Client: The target is an anti-sigma factor antagonist from Spirochaetota, possibly one domain of it.
Target sequence: MQIATYEKEGTLIINIIGEVDLYNAPKIKEVINDTIKKNFTKFIINMNEVTYIDSTGIGSLIFARQTILAAKGSLRLINIKDSVKKIFELTKLNNFFTIYNSESEAIASFSK
Starting binder: SDIEADVEAFVKAIKAAYGDRPKEKLERLVEKLKKKVAEAGSEEERKEAFRDFFEELLEVLEQ

A model of the two together, with the target as the first chain:
Amino acid sequence: MQIATYEKEGTLIINIIGEVDLYNAPKIKEVINDTIKKNFTKFIINMNEVTYIDSTGIGSLIFARQTILAAKGSLRLINIKDSVKKIFELTKLNNFFTIYNSESEAIASFSK
Amino acid sequence: SDIEADVEAFVKAIKAAYGDRPKEKLERLVEKLKKKVAEAGSEEERKEAFRDFFEELLEVLEQ
């Protein structure tokens, strides 16, 4: 798993690449904790290149959501597809997170 | 640990979404996972425990 971050229009975009499981879920939590300390309040996690996710990976996304909310920020997920989309639908997490099909839609959502 | 807390957060979200029907089965799966993790003598056994838990959990939700 690899994580790449960049900033666009005051929003932190977090690109996750590969499988999200017990070995790499802590890296997601570390990125969230570090960036909240830098006063970011708008977050996008890009799932386009996530090929697999399990309970520990999903737990790290729930941690991210709750941590960002506690800091009065906002989180969006984007580009959930294939088997990961099926897992989100089966677990009903598609109703728990705010999800868009593109980065531009997610960025636009912060102006509403 | 933090990993077990992440799993419990995940299960809590599912229970909130599904209501009572899968609750007892999900709780049994979490307890089974905790026992397997506590008894694991290798990292491979630990990985297998989390994989088995997730597969069984998805089967419960597909009911």
The structures are computed, and so is every change in binding discussed here; none has been measured.

Client: The first round puts tyrosine in place of Glu43, tyrosine in place of Phe50 and asparagine in place of Phe54, all on the binder's helix 3. Glu43 only grazes the target's Leu22 and Tyr23. Phe50 covers the target's Leu22 and Thr56, and Phe54 sits among its Ile53, Asp54, Ser55, Ile58 and Ile87. Could these mutations give the binder a tighter hold on the target?

Consultant: No, the predicted hold stays similar, so the starting design remains the best design so far. Tyr43 now rests on the target's Tyr23, and Tyr50 keeps both of Phe50's contacts. Asn54 keeps only Asp54 but hydrogen-bonds to the backbone of Ser55. Perhaps the new polar contact and the added aromatic ring offset the lost greasy contact.

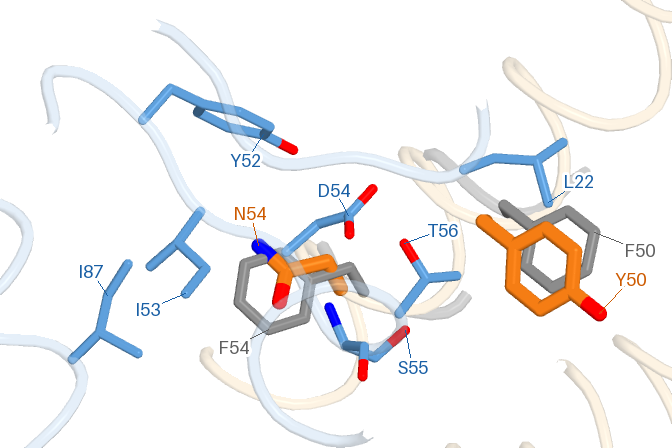
Close-up of asparagine in place of Phe54 and tyrosine in place of Phe50, with the old side chains gray, the new ones orange and target residues, including Leu22, Ser55 and Ile87, blue. In every panel, a dashed line is a polar contact in that particular model; the description keeps to bonds found in a majority of the models.

Client: Next, on helix 1, tryptophan in place of Val7 and leucine in place of Phe10. Val7 lies against the target's Ser55; Phe10 reaches its Ser55, Ile58, Thr91 and Leu93. Is this variant predicted to bind the target less well than the best design so far?

Consultant: Yes, much weaker binding is predicted, and the mutations are dropped. The model cannot settle on a placement for the binder, so there are no new contacts to read. A likely reason is size: tryptophan is far bulkier than valine, while leucine lacks phenylalanine's ring. The two changes can't be separated.

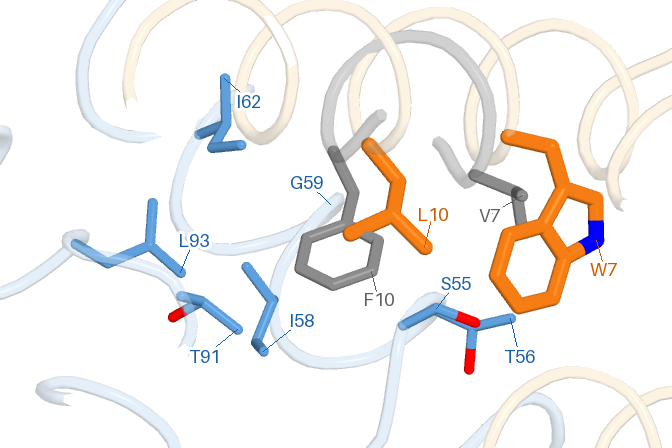
Leucine in place of Phe10 and tryptophan in place of Val7, laid onto the earlier design's pose near the target's Ser55, Ile58, Thr91 and Leu93.

Client: Now arginine in place of Glu48 and valine in place of Phe50, both on helix 3. Glu48 has no lasting contact with the target, while Phe50 touches the target's Leu22 and Thr56. Would this pair be considered an affinity-maturing change?

Consultant: Yes, it is predicted to mature affinity, and both mutations carry forward in a new best design so far. Val50 keeps Thr56 but gives up Leu22, as expected of a smaller side chain. Arg48 still has no lasting contact. The binder's Asp6 gains contact with Thr56, but Ile3 loses it and Phe10 loses Leu93, so the contacts don't explain the gain.

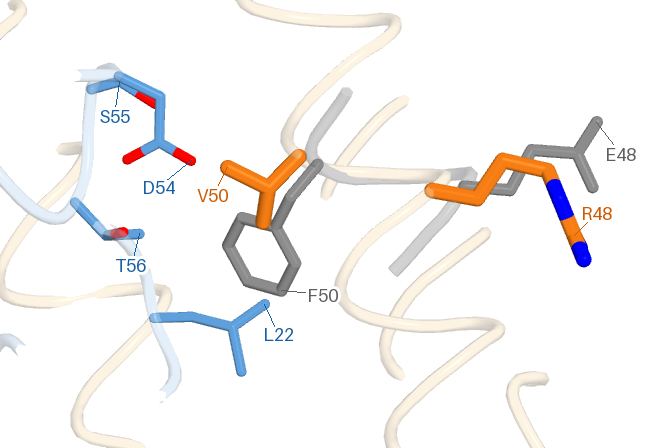
Close-up of valine in place of Phe50 and arginine in place of Glu48, with the target's Leu22 and Thr56 among the residues drawn.

Client: From that design, the next round has alanine in place of Ile3, isoleucine in place of Lys15 and phenylalanine in place of Val50. On helix 1, Ile3 rests on the target's Leu22 and Lys15 has no lasting contact. On helix 3, Val50 touches Thr56. Should this combination be avoided?

Consultant: No, it is predicted to boost binding, and all three mutations carry forward. Phe50 covers both Leu22 and Thr56 again, Ala3 makes only slight contact with them, and Ile15 still has no lasting contact. Elsewhere, the binder's Glu43 now hydrogen-bonds to the target's Tyr23, while Lys47 loses a salt bridge with Asp21. The larger aromatic ring at 50 may help, but the round doesn't isolate it.

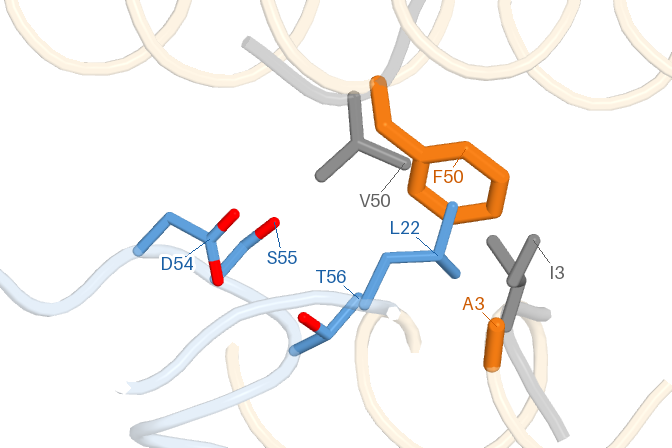
Close-up of phenylalanine in place of Val50 and alanine in place of Ile3, with the target's Leu22 and Thr56 among the residues drawn.

Client: Staying on helix 1, glutamine in place of Asp6 and tryptophan in place of Ala13. Asp6 forms a salt bridge with the target's Lys29 and touches Thr56 and Gly59; Ala13 touches Phe96. Could this pair give the binder a tighter hold on the target?

Consultant: No, a much looser hold is predicted, and the pair is dropped. Gln6 keeps only Gly59. Trp13 gains Leu93 and a hydrogen bond to the backbone of Thr91, yet the result is still poor. Glutamine has no charge to pair with Lys29, which probably contributes, though the tryptophan may share the blame.

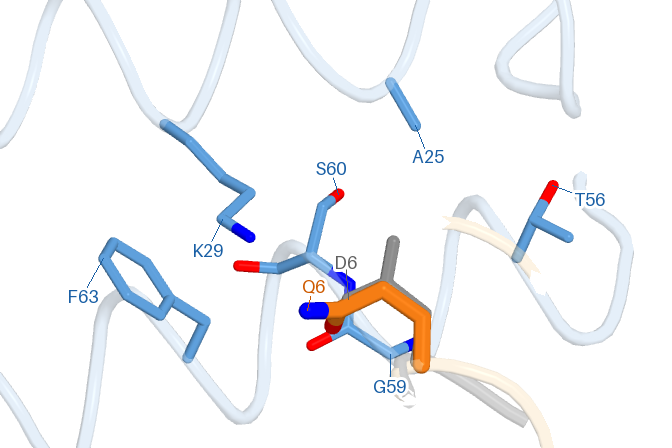
Close-up of glutamine in place of Asp6, with the target's Lys29, Thr56 and Gly59 among the residues drawn.

Client: On helix 3, consider leucine in place of Glu43, asparagine in place of Phe54 and asparagine in place of Leu61. Glu43 hydrogen-bonds to the target's Tyr23, Phe54 touches Ile53, Asp54, Ser55 and Ile87, and Leu61 touches Leu90 and Thr91. Is this variant predicted to bind less well than the best design so far?

Consultant: Yes, far weaker binding is predicted, and the best design so far stands. No reliable pose emerges, so the new side chains' contacts are unknown. Two greasy side chains become polar and an acid becomes greasy, which plausibly reverses the chemistry at all three places. No single mutation can be blamed.

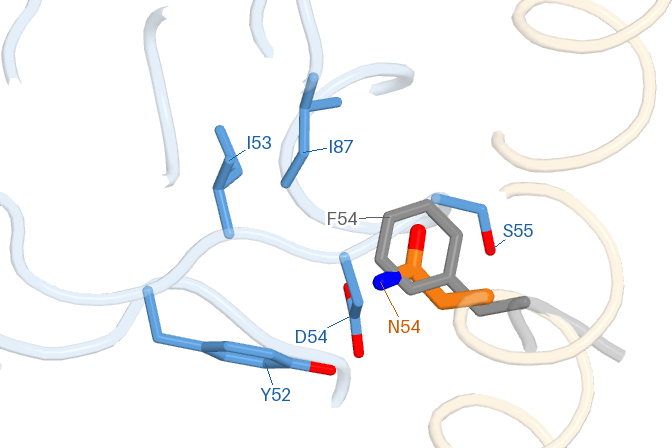
Close-up of asparagine in place of Phe54, with the target's Tyr52, Ile53, Asp54, Ser55 and Ile87.

Client: Near the end of helix 3, lysine replaces Leu61 and tyrosine replaces Glu62. Leu61 covers the target's Leu90 and Thr91, and Glu62 also lies against Leu90. Would this be considered an affinity-maturing change?

Consultant: No, it is predicted to erode affinity severely, and neither mutation is kept. The binder again has no dependable placement. Lysine's charge is a poor match for greasy Leu90, a likely factor, but the effect of Tyr62 is not separated from it.

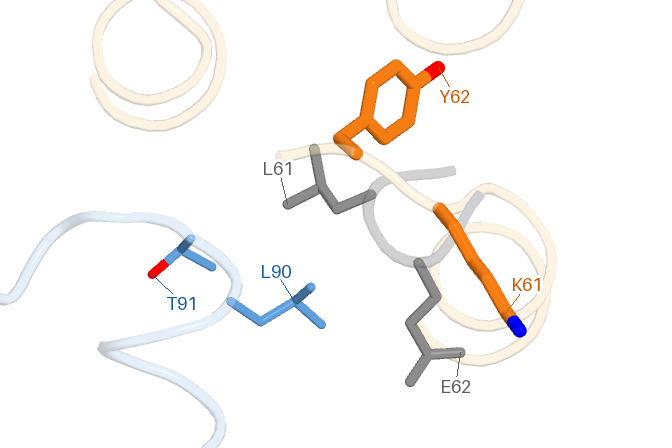
Lysine in place of Leu61 and tyrosine in place of Glu62, laid onto the earlier design's pose near the target's Leu90 and Thr91.

Client: Two side chains on helix 3 are then trimmed: alanine in place of Lys47, which lies against the target's Tyr23, and alanine in place of Glu62, which lies against Leu90. Should these be avoided?

Consultant: Yes, predicted binding drops sharply, and the best design so far is unchanged. The model gives no pose firm enough to interpret. Alanine is too short to replace either side chain's reach, which may matter at one position or both.

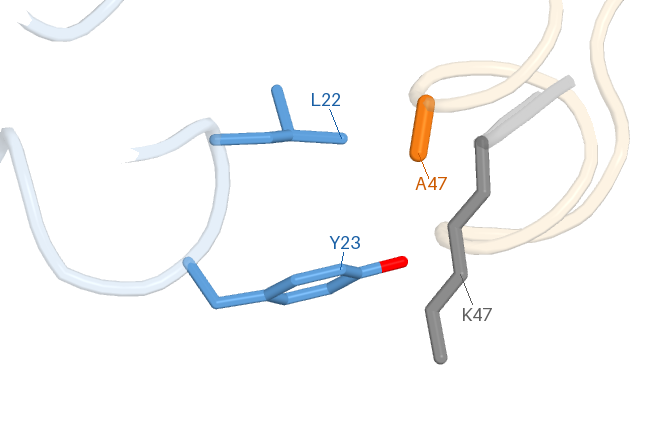
Alanine in place of Lys47, laid onto the earlier design's pose near the target's Leu22 and Tyr23.

Client: The next round has isoleucine in place of Ala9 on helix 1 and leucine in place of Glu43 on helix 3. Ala9 makes slight contact with the target's Ile62, and Glu43 hydrogen-bonds to Tyr23. Could they give a tighter hold?

Consultant: No, a looser hold is predicted, and the pair is set aside. Ile9 does settle against Ile62, but Leu43 reaches Tyr23 only through a hydrogen bond from its own backbone. Leucine's side chain cannot hydrogen-bond, which may be part of the cost. The binder's Ala13 also loses Phe96.

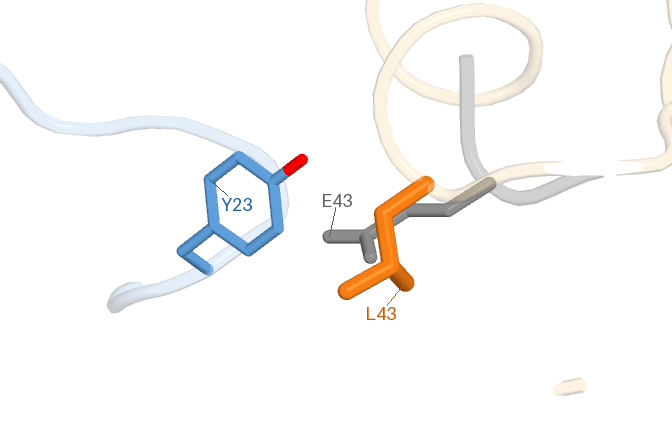
Close-up of leucine in place of Glu43, with the target's Tyr23.

Client: Now two arginines, one in place of Ala17 on helix 1 and one in place of Leu58 on helix 3. Ala17 touches the target's Lys92, and Leu58 touches Leu90. Is weaker binding than that of the best design so far predicted?

Consultant: No, comparable binding is predicted, so the pair is not carried forward. Arg17 keeps Lys92, adds Asn95 and hydrogen-bonds to that residue's backbone. Arg58 still lies against Leu90. The new contacts may be offset by placing positive charge beside Lys92.

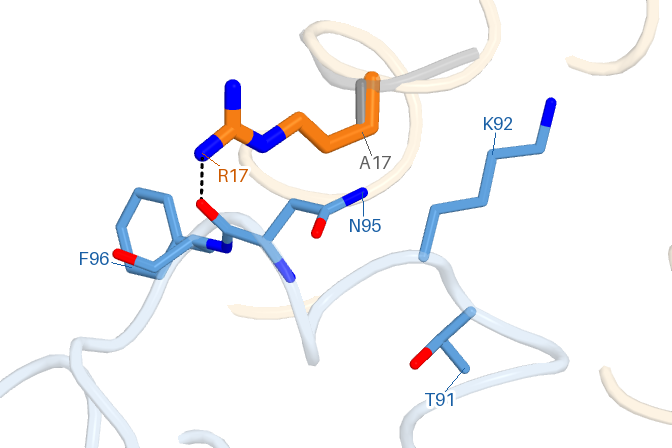
Close-up of arginine in place of Ala17, with the target's Thr91, Lys92, Asn95 and Phe96.

Client: What about glutamine in place of Asp2 on helix 1, with glycine in place of Glu62 on helix 3? Asp2 only brushes the target's Lys29, and Glu62 lies against Leu90. Would this be considered an affinity-maturing change?

Consultant: No, predicted affinity stays flat, and the best design so far is kept. Gln2 brushes Lys29 just as lightly, and Gly62 has only a trace of contact with Leu90. Both original contacts were probably minor. That also casts more suspicion on the loss of Lys47 in the earlier double-alanine round, though it doesn't prove it.

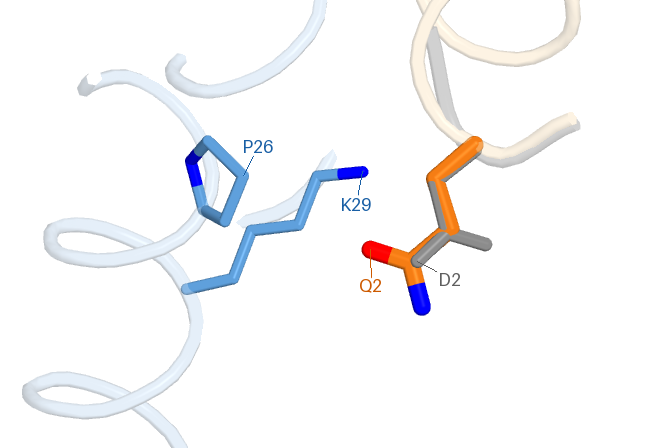
Close-up of glutamine in place of Asp2, with the target's Pro26 and Lys29.

Client: Back on helix 1, threonine in place of Asp6 and tryptophan in place of Tyr18. Asp6 has its salt bridge with the target's Lys29, plus Thr56 and Gly59. Tyr18 hydrogen-bonds to the backbone of Leu90 and touches Thr91 and Lys92. Should these be avoided?

Consultant: Yes, predicted binding drops, and neither is kept. Thr6 touches Gly59 and Phe63, but the salt bridge is gone. Trp18 keeps the hydrogen bond and Lys92 but not Thr91. Losing the charge at position 6 is a plausible cause, as it was with glutamine, though both rounds changed a second residue.

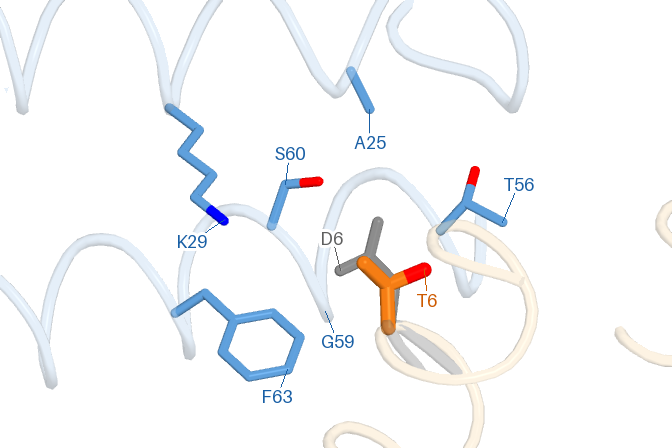
Close-up of threonine in place of Asp6, with the target's Lys29, Gly59 and Phe63 among the residues drawn.

Client: On helix 3, tryptophan in place of Lys47 and leucine in place of Phe50. Lys47 rests on the target's Tyr23, and Phe50 on Leu22 and Thr56. Could this give a tighter hold?

Consultant: No, a far looser hold is predicted, and the best design so far stays. The binding pose is too uncertain to show what replaces those contacts. Tryptophan brings bulk and removes lysine's charge, a possible cause; leucine's part remains unclear.

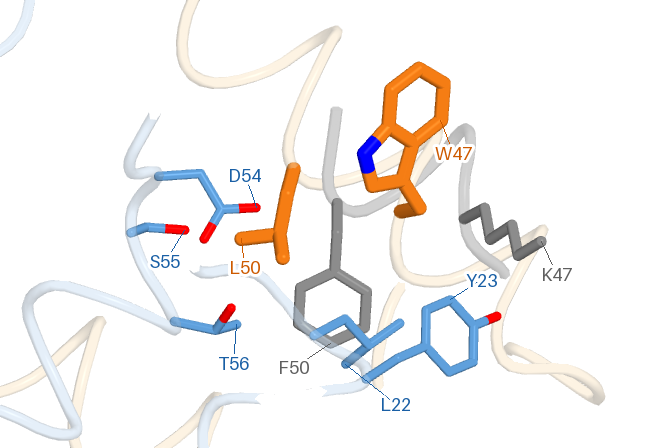
Tryptophan in place of Lys47 and leucine in place of Phe50, laid onto the earlier design's pose near the target's Leu22, Tyr23 and Thr56.

Client: The same lysine changes again, to aspartate in place of Lys47, alongside histidine in place of Phe53. Lys47 touches the target's Tyr23, and Phe53 touches Ser55. Is weaker binding predicted here?

Consultant: Yes, much weaker binding is predicted, and both mutations are dropped. Once more the model finds no pose it can support. Aspartate is shorter than lysine and reverses its charge, a likely problem, but histidine is also more polar than phenylalanine and could contribute.

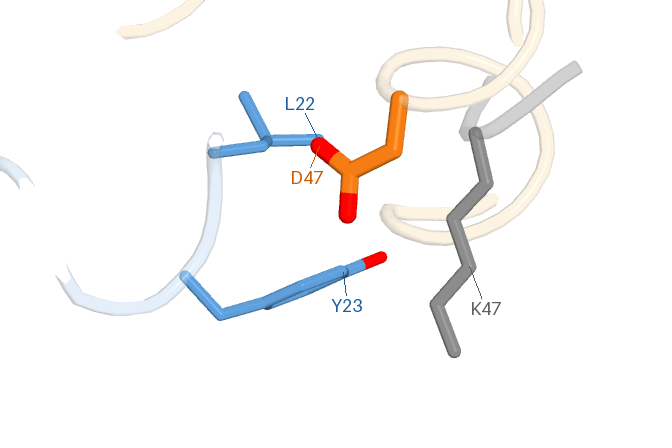
Aspartate in place of Lys47, laid onto the earlier design's pose near the target's Leu22 and Tyr23.

Client: Then valine in place of Ile14 on helix 1 and arginine in place of Glu62 on helix 3. Ile14 touches the target's Thr91, and Glu62 touches Leu90. Would this be considered an affinity-maturing change?

Consultant: Yes, it is predicted to mature affinity, and both mutations enter a new best design so far. Val14 still touches Thr91, and Arg62 still touches Leu90. With the same partners before and after, the contacts don't explain the gain or show which mutation supplies it.

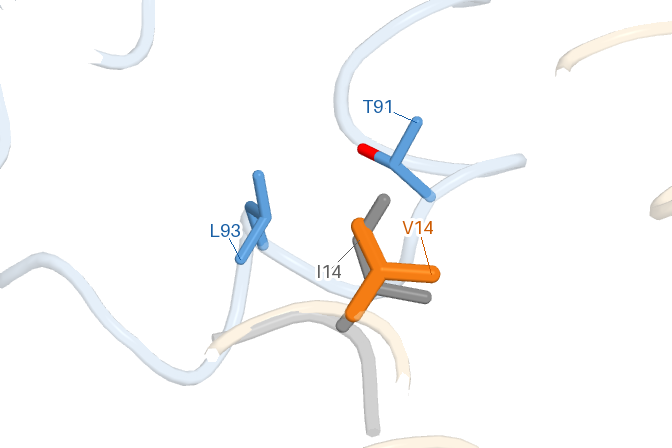
Close-up of valine in place of Ile14, with the target's Thr91 and Leu93.

Client: From there, arginine in place of Phe54 and asparagine in place of Leu61, both on helix 3. Phe54 touches the target's Tyr52, Ile53, Asp54, Ser55 and Ile87; Leu61 touches Leu90 and Thr91. Should these be avoided?

Consultant: Yes, predicted binding drops severely, and the best design so far is retained. The binder shifts, and neither new side chain holds a lasting contact. Glu43 and Lys47 lose Tyr23, and Phe50 loses Leu22. Putting charged and polar groups where greasy ones sat is the likely reason, with the two effects inseparable.

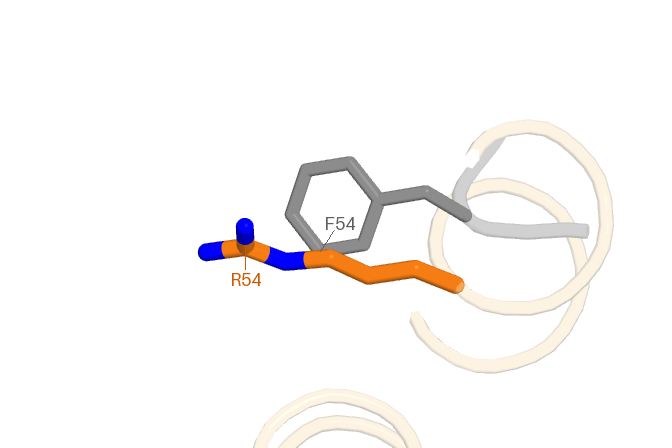
Arginine in place of Phe54, with the old binder laid onto the new pose and no target residue close enough to be drawn.

Client: Which design is the overall best?

Consultant: The one with valine at 14 and arginine at 62, which also carries Ala3, Ile15 and Arg48. It is predicted to bind far better than the starting design.
Final binder: SDAEADVEAFVKAVIAAYGDRPKEKLERLVEKLKKKVAEAGSEEERKRAFRDFFEELLEVLRQ

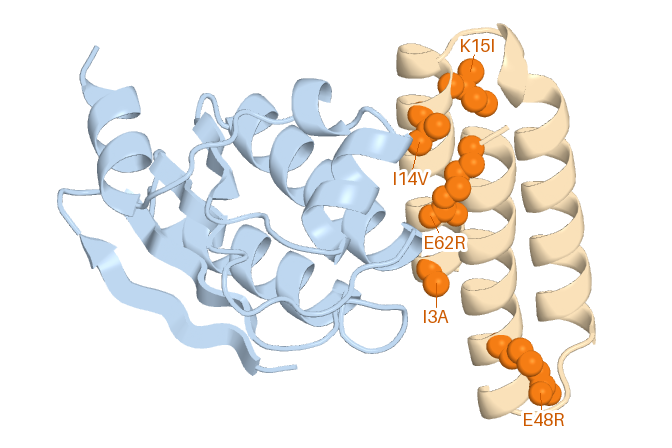
The whole final complex, with the target pale blue, the binder pale orange and the side chains that differ from the start shown as orange spheres.

Client: What does this target want from a binder?

Consultant: The predictions favor two helices presenting greasy side chains, with a few charged or polar ones at set places. On helix 1, an acid at 6 suits the target's Lys29; both uncharged replacements come in losing rounds. Phe10 spans Ser55, Ile58, Thr91 and Leu93, and Tyr18 combines a hydrogen bond to Leu90's backbone with contact on Thr91 and Lys92. A small greasy residue is enough at 14.

On helix 3, keep Lys47 against Tyr23: alanine, tryptophan and aspartate all come with large predicted losses, though never alone. Keep Leu61 against Leu90 and Thr91, since asparagine and lysine fare badly in every round that has them, again with partners. Phe54 fills a largely greasy site, and arginine there looks risky, but asparagine is tolerated in one round, so the need is less certain. Position 50 accepts phenylalanine, tyrosine or valine in some settings. At 43, glutamate or tyrosine looks safer than leucine.

Position 62 seems forgiving: glycine is neutral and arginine sits in the best design, each alongside another mutation. Alanine and tyrosine there appear only in losing rounds, but with changes at 47 or 61 that may be to blame. Avoid removing the charge at 6 or 47, or putting polar groups at 61. Treat the gains at 15 and 48 cautiously, because neither residue has a lasting contact that would explain them.